# Sequence changes in a nanobody against a bacterial DUF3224 protein

The nanobody covers a surface of β-strands and adjoining loops on a bacterial DUF3224 domain-containing protein, where exposed hydrophobic side chains lie among charged ones. Every structure and outcome here comes from prediction rather than measurement, and real binding may differ.

Target: MGKSEATGTFEVRLTPAESGDGPIGTLSIDKTFQGDLQGTSVGQMLAFRTPVEGSAGYVAMERVTGTLAGRHGSFTLQHNGLMDRGAPSLAVVVVPDSGTDGLSGLTGTMEIIVSPGRHDYCFHYGLPA

Starting nanobody: QVQLQESGGGSVQAGGSLTLSCAASGYDSSFFSMGWFRQAPGKENEGVAAISPENGRTTYADSVKGRFTISRDNAKDTVYLRMNSLKPEDTAIYYCASGLFFTMSSASYDYWGQGTQVTVSS

A model of the two together, with the target as the first chain:
């Protein structure tokens, strides 16, 4: 029943906070989405690096404004990402009831596939009729 | 706009040396890990070396240990890859990358250069 799928690419800019003094990094997120989802997002990330190569973690929230399936609105994505000595795990989900306007009732999960110079997404979503 | 620009590629005989440079602009590169990746014809992208923004810790692929050295100059927003004792199997397009985490996994790097060709003749 995974009926709706949006694919495309995005560009991302991560900007460290000027006054980040503690061991947990704070960054802003700015993205531009192209493809089936067209729009921009702004958000914030908390990240923690370890001295062990390939072990780290982050959480983030980003607010997307754009057009999906001909419907314009906004919604929020929540990220939970870990890397365990090179083994990644990532969950990117739509915050329940965060959709507005044409995207009211949006649900879904997003996969992110990174290759050199390219971020691909696959967004598995649901919209009410 | 975030940019990474590689330079220093070229052709060299086996046993020779090259130093690659990667100039970063449009962001505070000193906050990020920097890495070098390479892709040979018909092969997958592989991590070559990475350097952490914290304490300058480095890691290398087994195939290049003892021959290649990664370093960074934060005042110049530049990362370097000094390649000594080059072999024909080092022939590849070399990419500079920048990401939040210290890793050899390309999946964790958000910013990428356009690449520079290194060709090593036997």
């Amino acid at each position: 029943m995974g009926k709706s799928e949006a694919t495309g690419t995005f560009e991302v800019r991560l900007t460290p906070a000027e006054s980040g003094d503690g061991p947990i990094g704070t960054l802003s997120i700015d993205k531009t989405f192209q493809g089936d989802l067209q729009g921009t997002s702004v958000g914030q990330m908390l990240a923690f690096r370890t001295p062990v190569e390939g072990s780290a973690g982050y959480v983030a929230m980003e607010r997307v404004t754009g057009t999906l399936a001909g419907r314009h609105g906004s919604f929020t994505l929540q990220h939970n990402g870990l890397m365990d000595r090179g083994a990644p795990s990532l969950a990117v989900v739509v915050v329940p009831d965060s959709g507005t306007d044409g995207l009211s009732g949006l649900t879904g999960t997003m996969e992110i596939i990174v290759s050199p110079g390219r971020h691909d997404y696959c967004f598995h979503y649901g919209l009410p009729a | 706009q975030v940019q990474l620009q590689e330079s220093g590629g070229g052709s060299v005989q086996a046993g020779g040396s090259l130093t690659l440079s990667c100039a970063a602009s449009g962001y505070d590169s000193s906050f990020f890990s920097m890495g070098w990746f390479r892709q040979a014809p018909g092969k997958e992208n592989e991590g070559v070396a990475a350097i952490s923004p914290e304490n300058g810790r480095t890691t290398y692929a087994d195939s290049v240990k003892g021959r290649f050295t990664i370093s960074r100059d934060n005042a110049k927003d530049t990362v370097y890859l000094r390649m000594n004792s080059l072999k024909p199997e080092d022939t590849a397009i070399y990419y500079c990358a920048s990401g939040l985490f210290f890793t050899m996994s390309s999946a964790s790097y958000d910013y990428w250069g356009q690449g520079t060709q290194v060709t090593v003749s036997s």

Numbering runs sequentially along each chain, not by an antibody scheme. Each trial is compared with the baseline, the best design so far. Swaps are always in the binder.

## Trial 1: Gly26Ser + Tyr27Phe

In CDR1, Gly26 makes a backbone hydrogen bond to the target's Arg13, which Tyr27 only grazes. Set against the baseline, the variant is a weaker predicted binder.

Neither new residue holds a steady contact, and the binder's Asn45 and Phe101 lose some packing. Glycine may permit a backbone shape that serine disfavors, though either swap could be responsible.

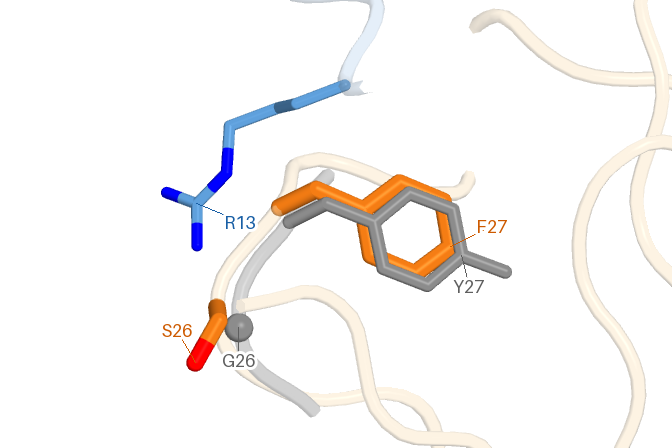
Gly26Ser + Tyr27Phe near Arg13, with old side chains gray, new ones orange and target residues blue. Dashes in these pictures mark polar contacts in a single prediction; a bond that most other predictions lack is treated as absent in the text.

## Trial 2: Thr103Ile + Tyr109Lys

In CDR3, Thr103 rests on the target's Met83, while Tyr109 brushes its Val114 and His119. With these swaps, the nanobody is predicted to bind far less tightly.

No reliable pose emerges. Losing a hydroxyl at 103 or trading a ring for a charge at 109 could each matter.

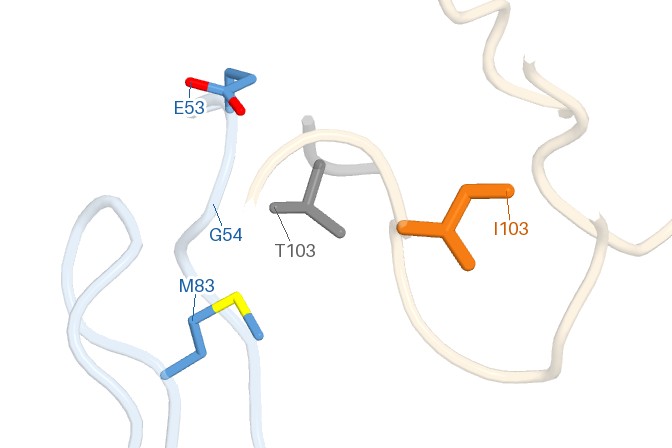
Thr103Ile, overlaid on the baseline pose, with the target's Glu53, Gly54 and Met83.

## Trial 3: Tyr27Met + Phe101Gln + Tyr111Arg

Tyr27 grazes the target's Arg13, and Phe101 lies against its Ala47, Arg49, Ala56 and Tyr58. Tyr111 packs against Arg13 and hydrogen-bonds to the target's Leu14 backbone. Predicted engagement fades sharply.

The placement becomes uncertain. Glutamine on a largely nonpolar patch and arginine beside another arginine are both plausible causes.

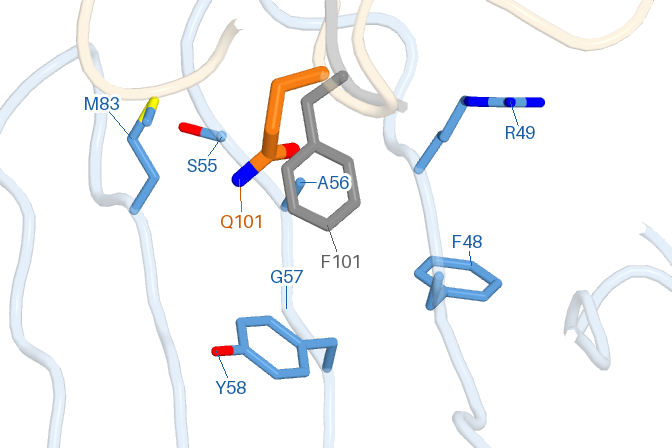
Phe101Gln, overlaid on the baseline pose, near the target's Arg49, Ala56 and Tyr58.

## Trial 4: Phe101Tyr

This swap adds just a hydroxyl to the ring lying against the target's Ala47, Arg49, Ala56 and Tyr58. The variant is a much weaker predicted binder than the baseline.

There is no dependable pose to inspect. Perhaps the site lacks room for the hydroxyl, or a partner for it.

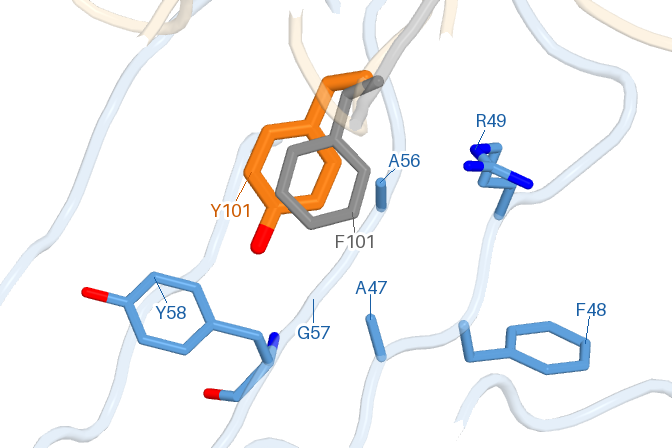
Phe101Tyr among the target's Ala47, Arg49, Ala56 and Tyr58.

## Trial 5: Leu100Tyr

Leu100 in CDR3 contacts the target's Leu27 and Ala47, and its backbone hydrogen-bonds to Arg49. With tyrosine, the nanobody is expected to bind more tightly, and this becomes the baseline.

Tyr100 keeps those contacts and also packs against Arg49. The binder's Phe101 now reaches the target's Met45, and Thr103 hydrogen-bonds to its Glu53. The larger ring probably fills the site better and settles the loop.

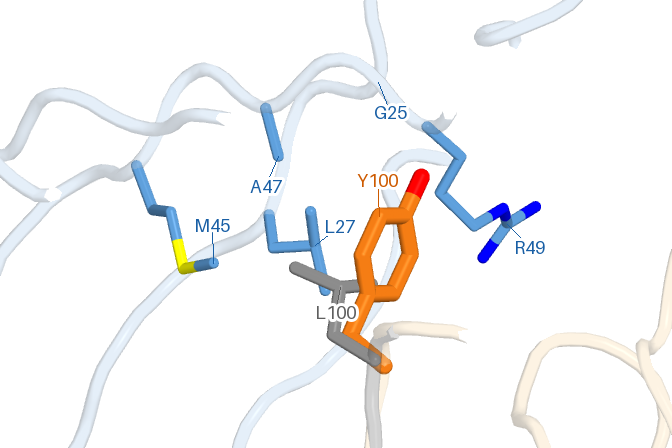
Leu100Tyr with the target's Leu27, Met45, Ala47 and Arg49.

## Trial 6: Pro53Ala

In this baseline, Pro53 of CDR2 only skims the target's Arg49. Predicted engagement remains steady, and the baseline stands.

Alanine makes the same glancing contact, suggesting that the proline ring contributes little.

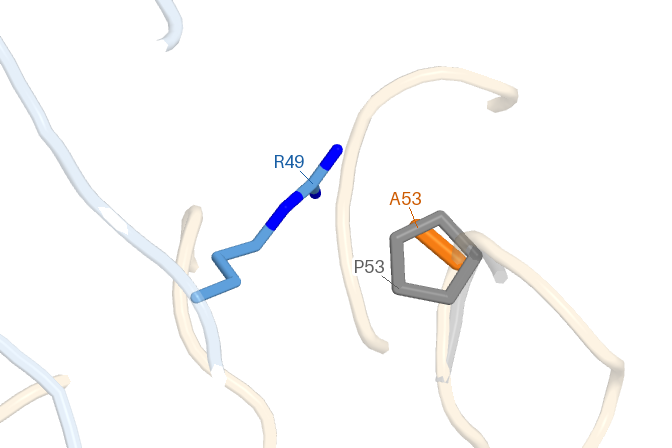
Pro53Ala beside the target's Arg49.

## Trial 7: Tyr100Ser

Tyr100 spans the target's Leu27, Ala47 and Arg49. The serine variant is a far weaker predicted binder than the baseline.

No convincing pose remains. Serine has a hydroxyl but little bulk, so nonpolar coverage, which leucine supplied in part, is probably what counts.

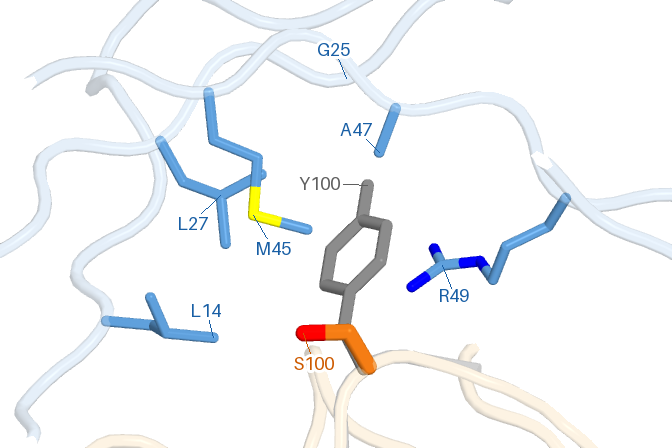
Tyr100Ser, overlaid on the baseline pose, near the target's Leu27, Ala47 and Arg49.

## Trial 8: Phe102Tyr

Phe102 in CDR3 leans on the target's Glu53 and forms a backbone-to-backbone hydrogen bond with its Gly54. With tyrosine, predicted binding tightens, giving a new baseline.

Tyr102 keeps both and extends over the target's Pro51 and Val52. The binder's Phe101 and Tyr111 lose packing against Arg49 and Arg13, respectively, but wider coverage of this loop apparently outweighs that.

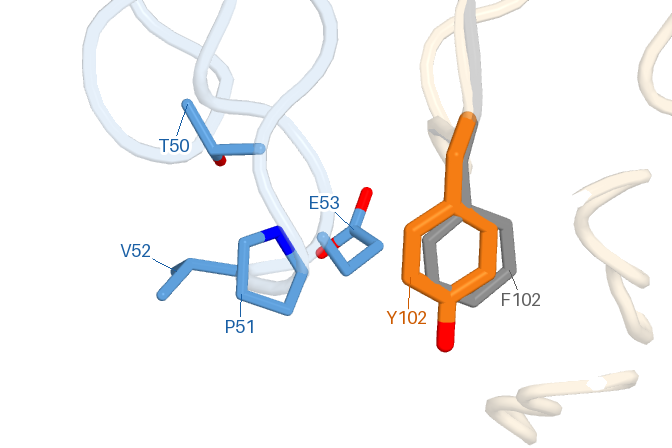
Phe102Tyr along the target's Pro51, Val52 and Glu53.

## Trial 9: Tyr109Lys

Tyr109, which brushes the target's Val114 and His119, is now swapped alone. Predicted engagement falls steeply.

Lys109 gains a backbone hydrogen bond to His119, but the pose shifts, and the binder's Asp110 loses its contacts with Val12 and His119. The ring may support the shape of CDR3. This swap could also account for trial 2, leaving Thr103Ile unjudged.

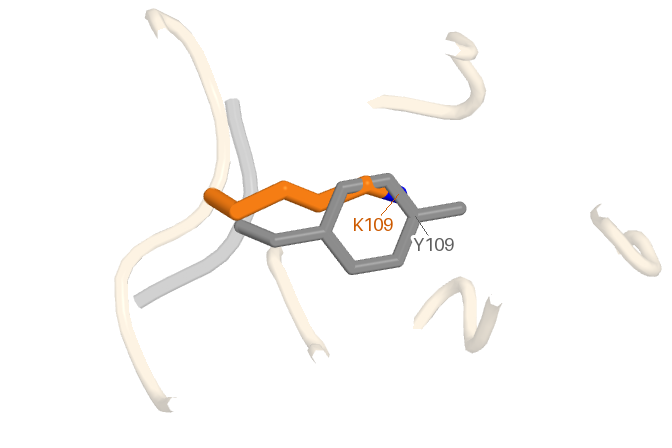
Tyr109Lys, with no target residue near enough to draw.

## Trial 10: Pro53Ala + Ala107Leu + Asp110Gln

Pro53 now packs against the target's Arg49, and Ala107 grazes its Val114. Asp110 contacts the target's Val12 and hydrogen-bonds to its His119. The variant is a stronger predicted binder, and all three swaps enter the baseline.

Leu107 reaches Pro88 and Val114, Gln110 lies on Val12 and Leu14 without the His119 bond, and Ala53 skims Arg49. Framework residues Asn45 and Tyr95 gain contact with the target's Pro116. Since Pro53Ala was neutral earlier, better nonpolar packing at 107, 110 or both is the likelier explanation.

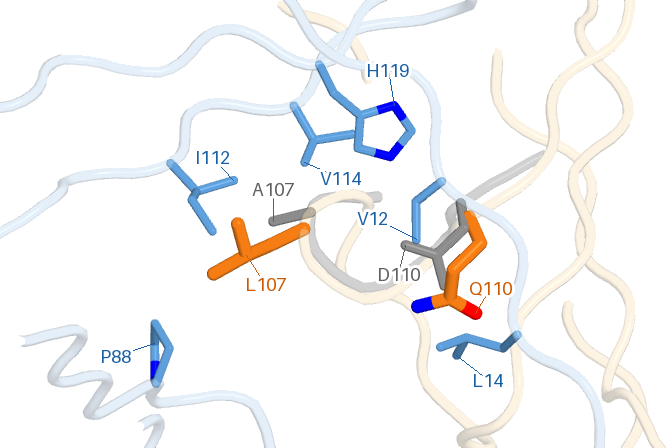
Ala107Leu and Asp110Gln near the target's Val12, Leu14, Pro88 and Val114.

## Trial 11: Phe31Tyr

Phe31 in CDR1 rests on the target's Pro16, with a backbone hydrogen bond to Arg49. With tyrosine, the nanobody is predicted to bind about as tightly, so the baseline is unchanged.

Both contacts persist, and the added hydroxyl seems to be neither used nor penalized.

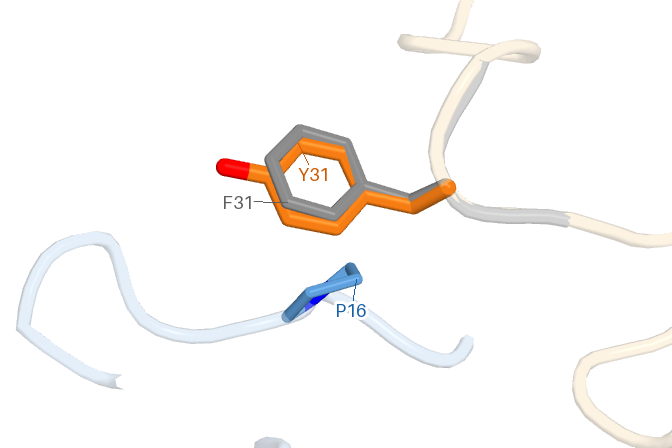
Phe31Tyr against the target's Pro16.

## Trial 12: Phe32His + Phe101Leu + Tyr102Phe

Phe32 covers the target's Leu14 and Pro16. Phe101 sits among its Met45, Ala47, Arg49, Ala56, Tyr58 and Met83, while Tyr102 follows Val52 to Gly54. Modelled engagement drops a long way.

No trustworthy pose is found. Each swap shrinks a contacting side chain, and one undoes the change from trial 8, so the losses may add up.

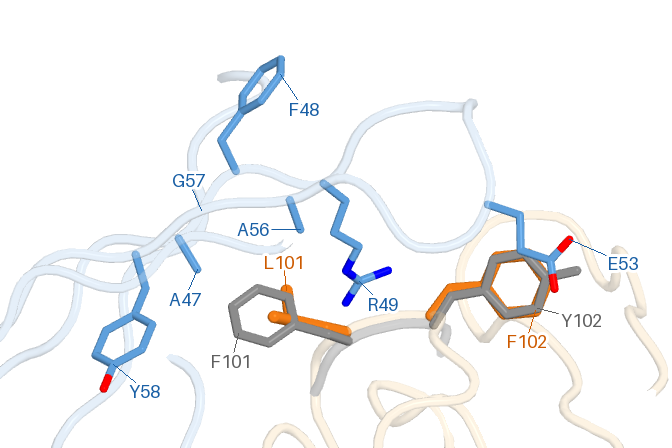
Phe101Leu and Tyr102Phe near the target's Arg49, Glu53, Ala56 and Tyr58.

## Trial 13: Phe31Tyr + Phe101Leu + Met104Gln

Phe31 touches the target's Pro16 and Arg49, and Phe101 occupies the patch around Ala56. Met104 meets the target's Glu53 through packing and a backbone hydrogen bond. The variant is a weaker predicted binder than the baseline.

Tyr31 and Gln104 preserve their predecessors' contacts, but Leu101 retains only Ala56, and neighboring CDR3 contacts rearrange. An underfilled site at 101 is the likeliest cause, although that swap is not isolated.

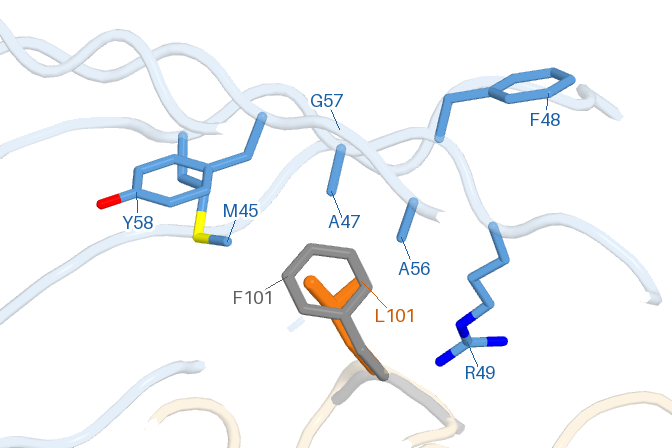
Phe101Leu with the target's Met45, Ala47, Arg49, Ala56 and Tyr58.

## Trial 14: Tyr109Phe

Tyr109 now hydrogen-bonds through its backbone to the target's His119. With phenylalanine, predicted binding is about as tight, and the baseline keeps tyrosine.

The backbone bond survives. Taken with the lysine result, this suggests that the ring matters and the hydroxyl is dispensable.

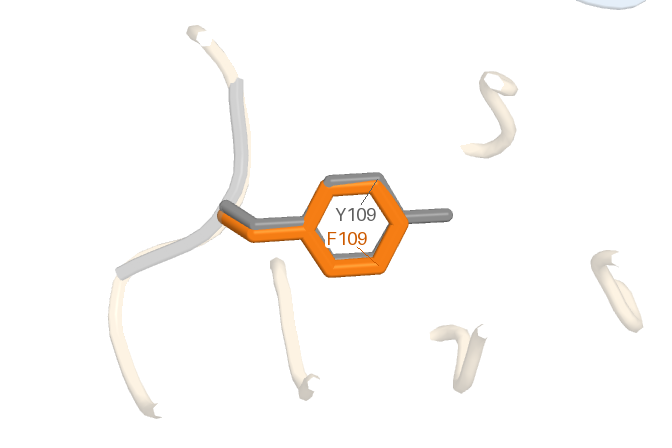
Tyr109Phe, with no target residue within drawing range.

## Trial 15: Tyr102Leu

Tyr102 lies along the target's Val52 and Glu53, its backbone bonded to Gly54. Predicted engagement fades.

Leucine keeps the Glu53 and Gly54 contacts but misses Val52, and the binder's Thr103 loses its hydrogen bond to Glu53. Like phenylalanine, it probably lacks the reach of tyrosine.

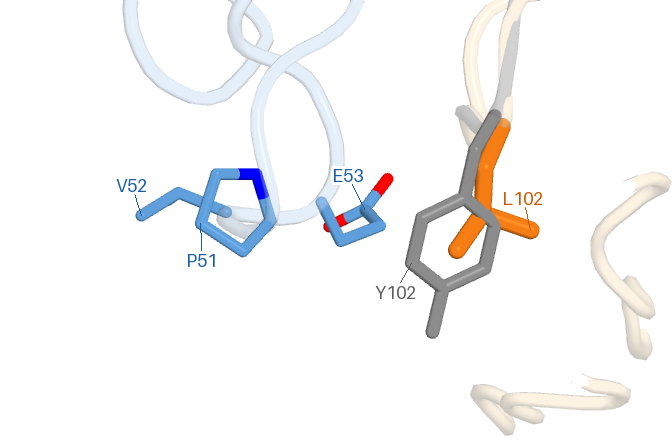
Tyr102Leu beside the target's Pro51, Val52 and Glu53.

## Trial 16: Ser106Thr + Ser108Gly

In CDR3, Ser106 grazes the target's Val114, and Ser108 rests on its Met83. The variant is a stronger predicted binder and becomes the baseline.

Thr106 packs against Val114 and hydrogen-bonds to its backbone. Gly108 largely withdraws from Met83, which the binder's Ser105 now contacts. Threonine's methyl may improve the fit while glycine lets the loop adjust, but their contributions cannot be separated.

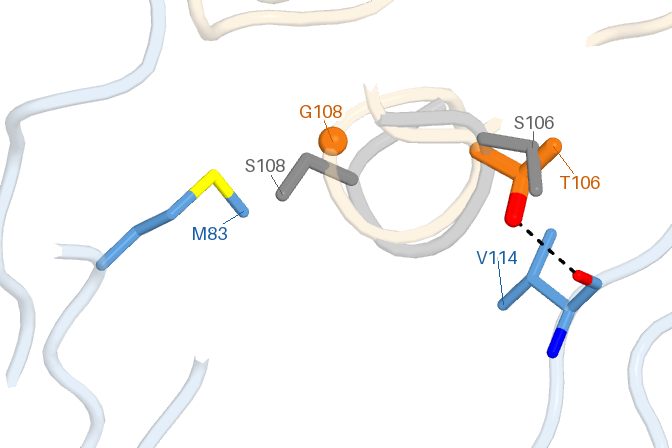
Ser106Thr + Ser108Gly with the target's Met83 and Val114.

## The final design

The best design carries Pro53Ala + Leu100Tyr + Phe102Tyr + Ser106Thr + Ala107Leu + Ser108Gly + Asp110Gln. It is predicted to bind far better than the starting nanobody, with a confidently modelled interface.

Final nanobody: QVQLQESGGGSVQAGGSLTLSCAASGYDSSFFSMGWFRQAPGKENEGVAAISAENGRTTYADSVKGRFTISRDNAKDTVYLRMNSLKPEDTAIYYCASGYFYTMSTLGYQYWGQGTQVTVSS

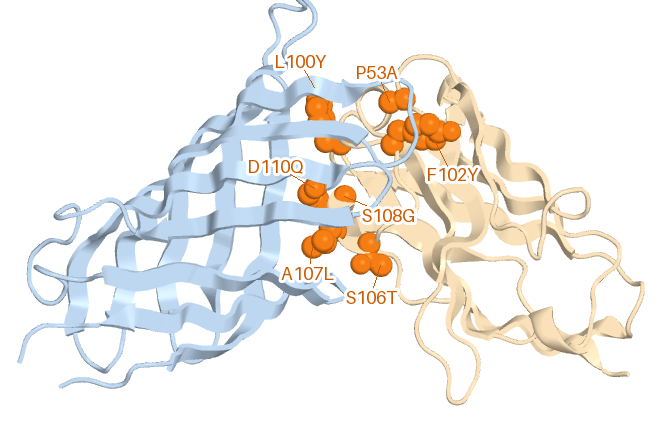
The final complex, with the target pale blue, the binder pale orange and side chains differing from the start as orange spheres.

## What this target wants

The predictions favor an interface carried by three consecutive CDR3 aromatics. Tyr100 covers the target's Leu27, Ala47 and Arg49, Phe101 fills the patch around Ala56 and Tyr58, and Tyr102 follows the loop from Pro51 to Gly54.

Further along, the favored designs put threonine at 106 and leucine at 107 against the target's Val114, glycine at 108, and glutamine at 110 against its Val12 and Leu14, though these were tested only in combinations. Position 109 accepts either tyrosine or phenylalanine, as does 31, and 53 tolerates alanine. The binder's Gly26, Phe32 and Tyr111 hold the target's strand from Arg13 to Pro16, and no variant altering them helped.

The predictions argue against serine at 100, leucine at 102 and lysine at 109. Above all, they favor leaving Phe101 alone: every variant that changed it fared worse, even by a single hydroxyl.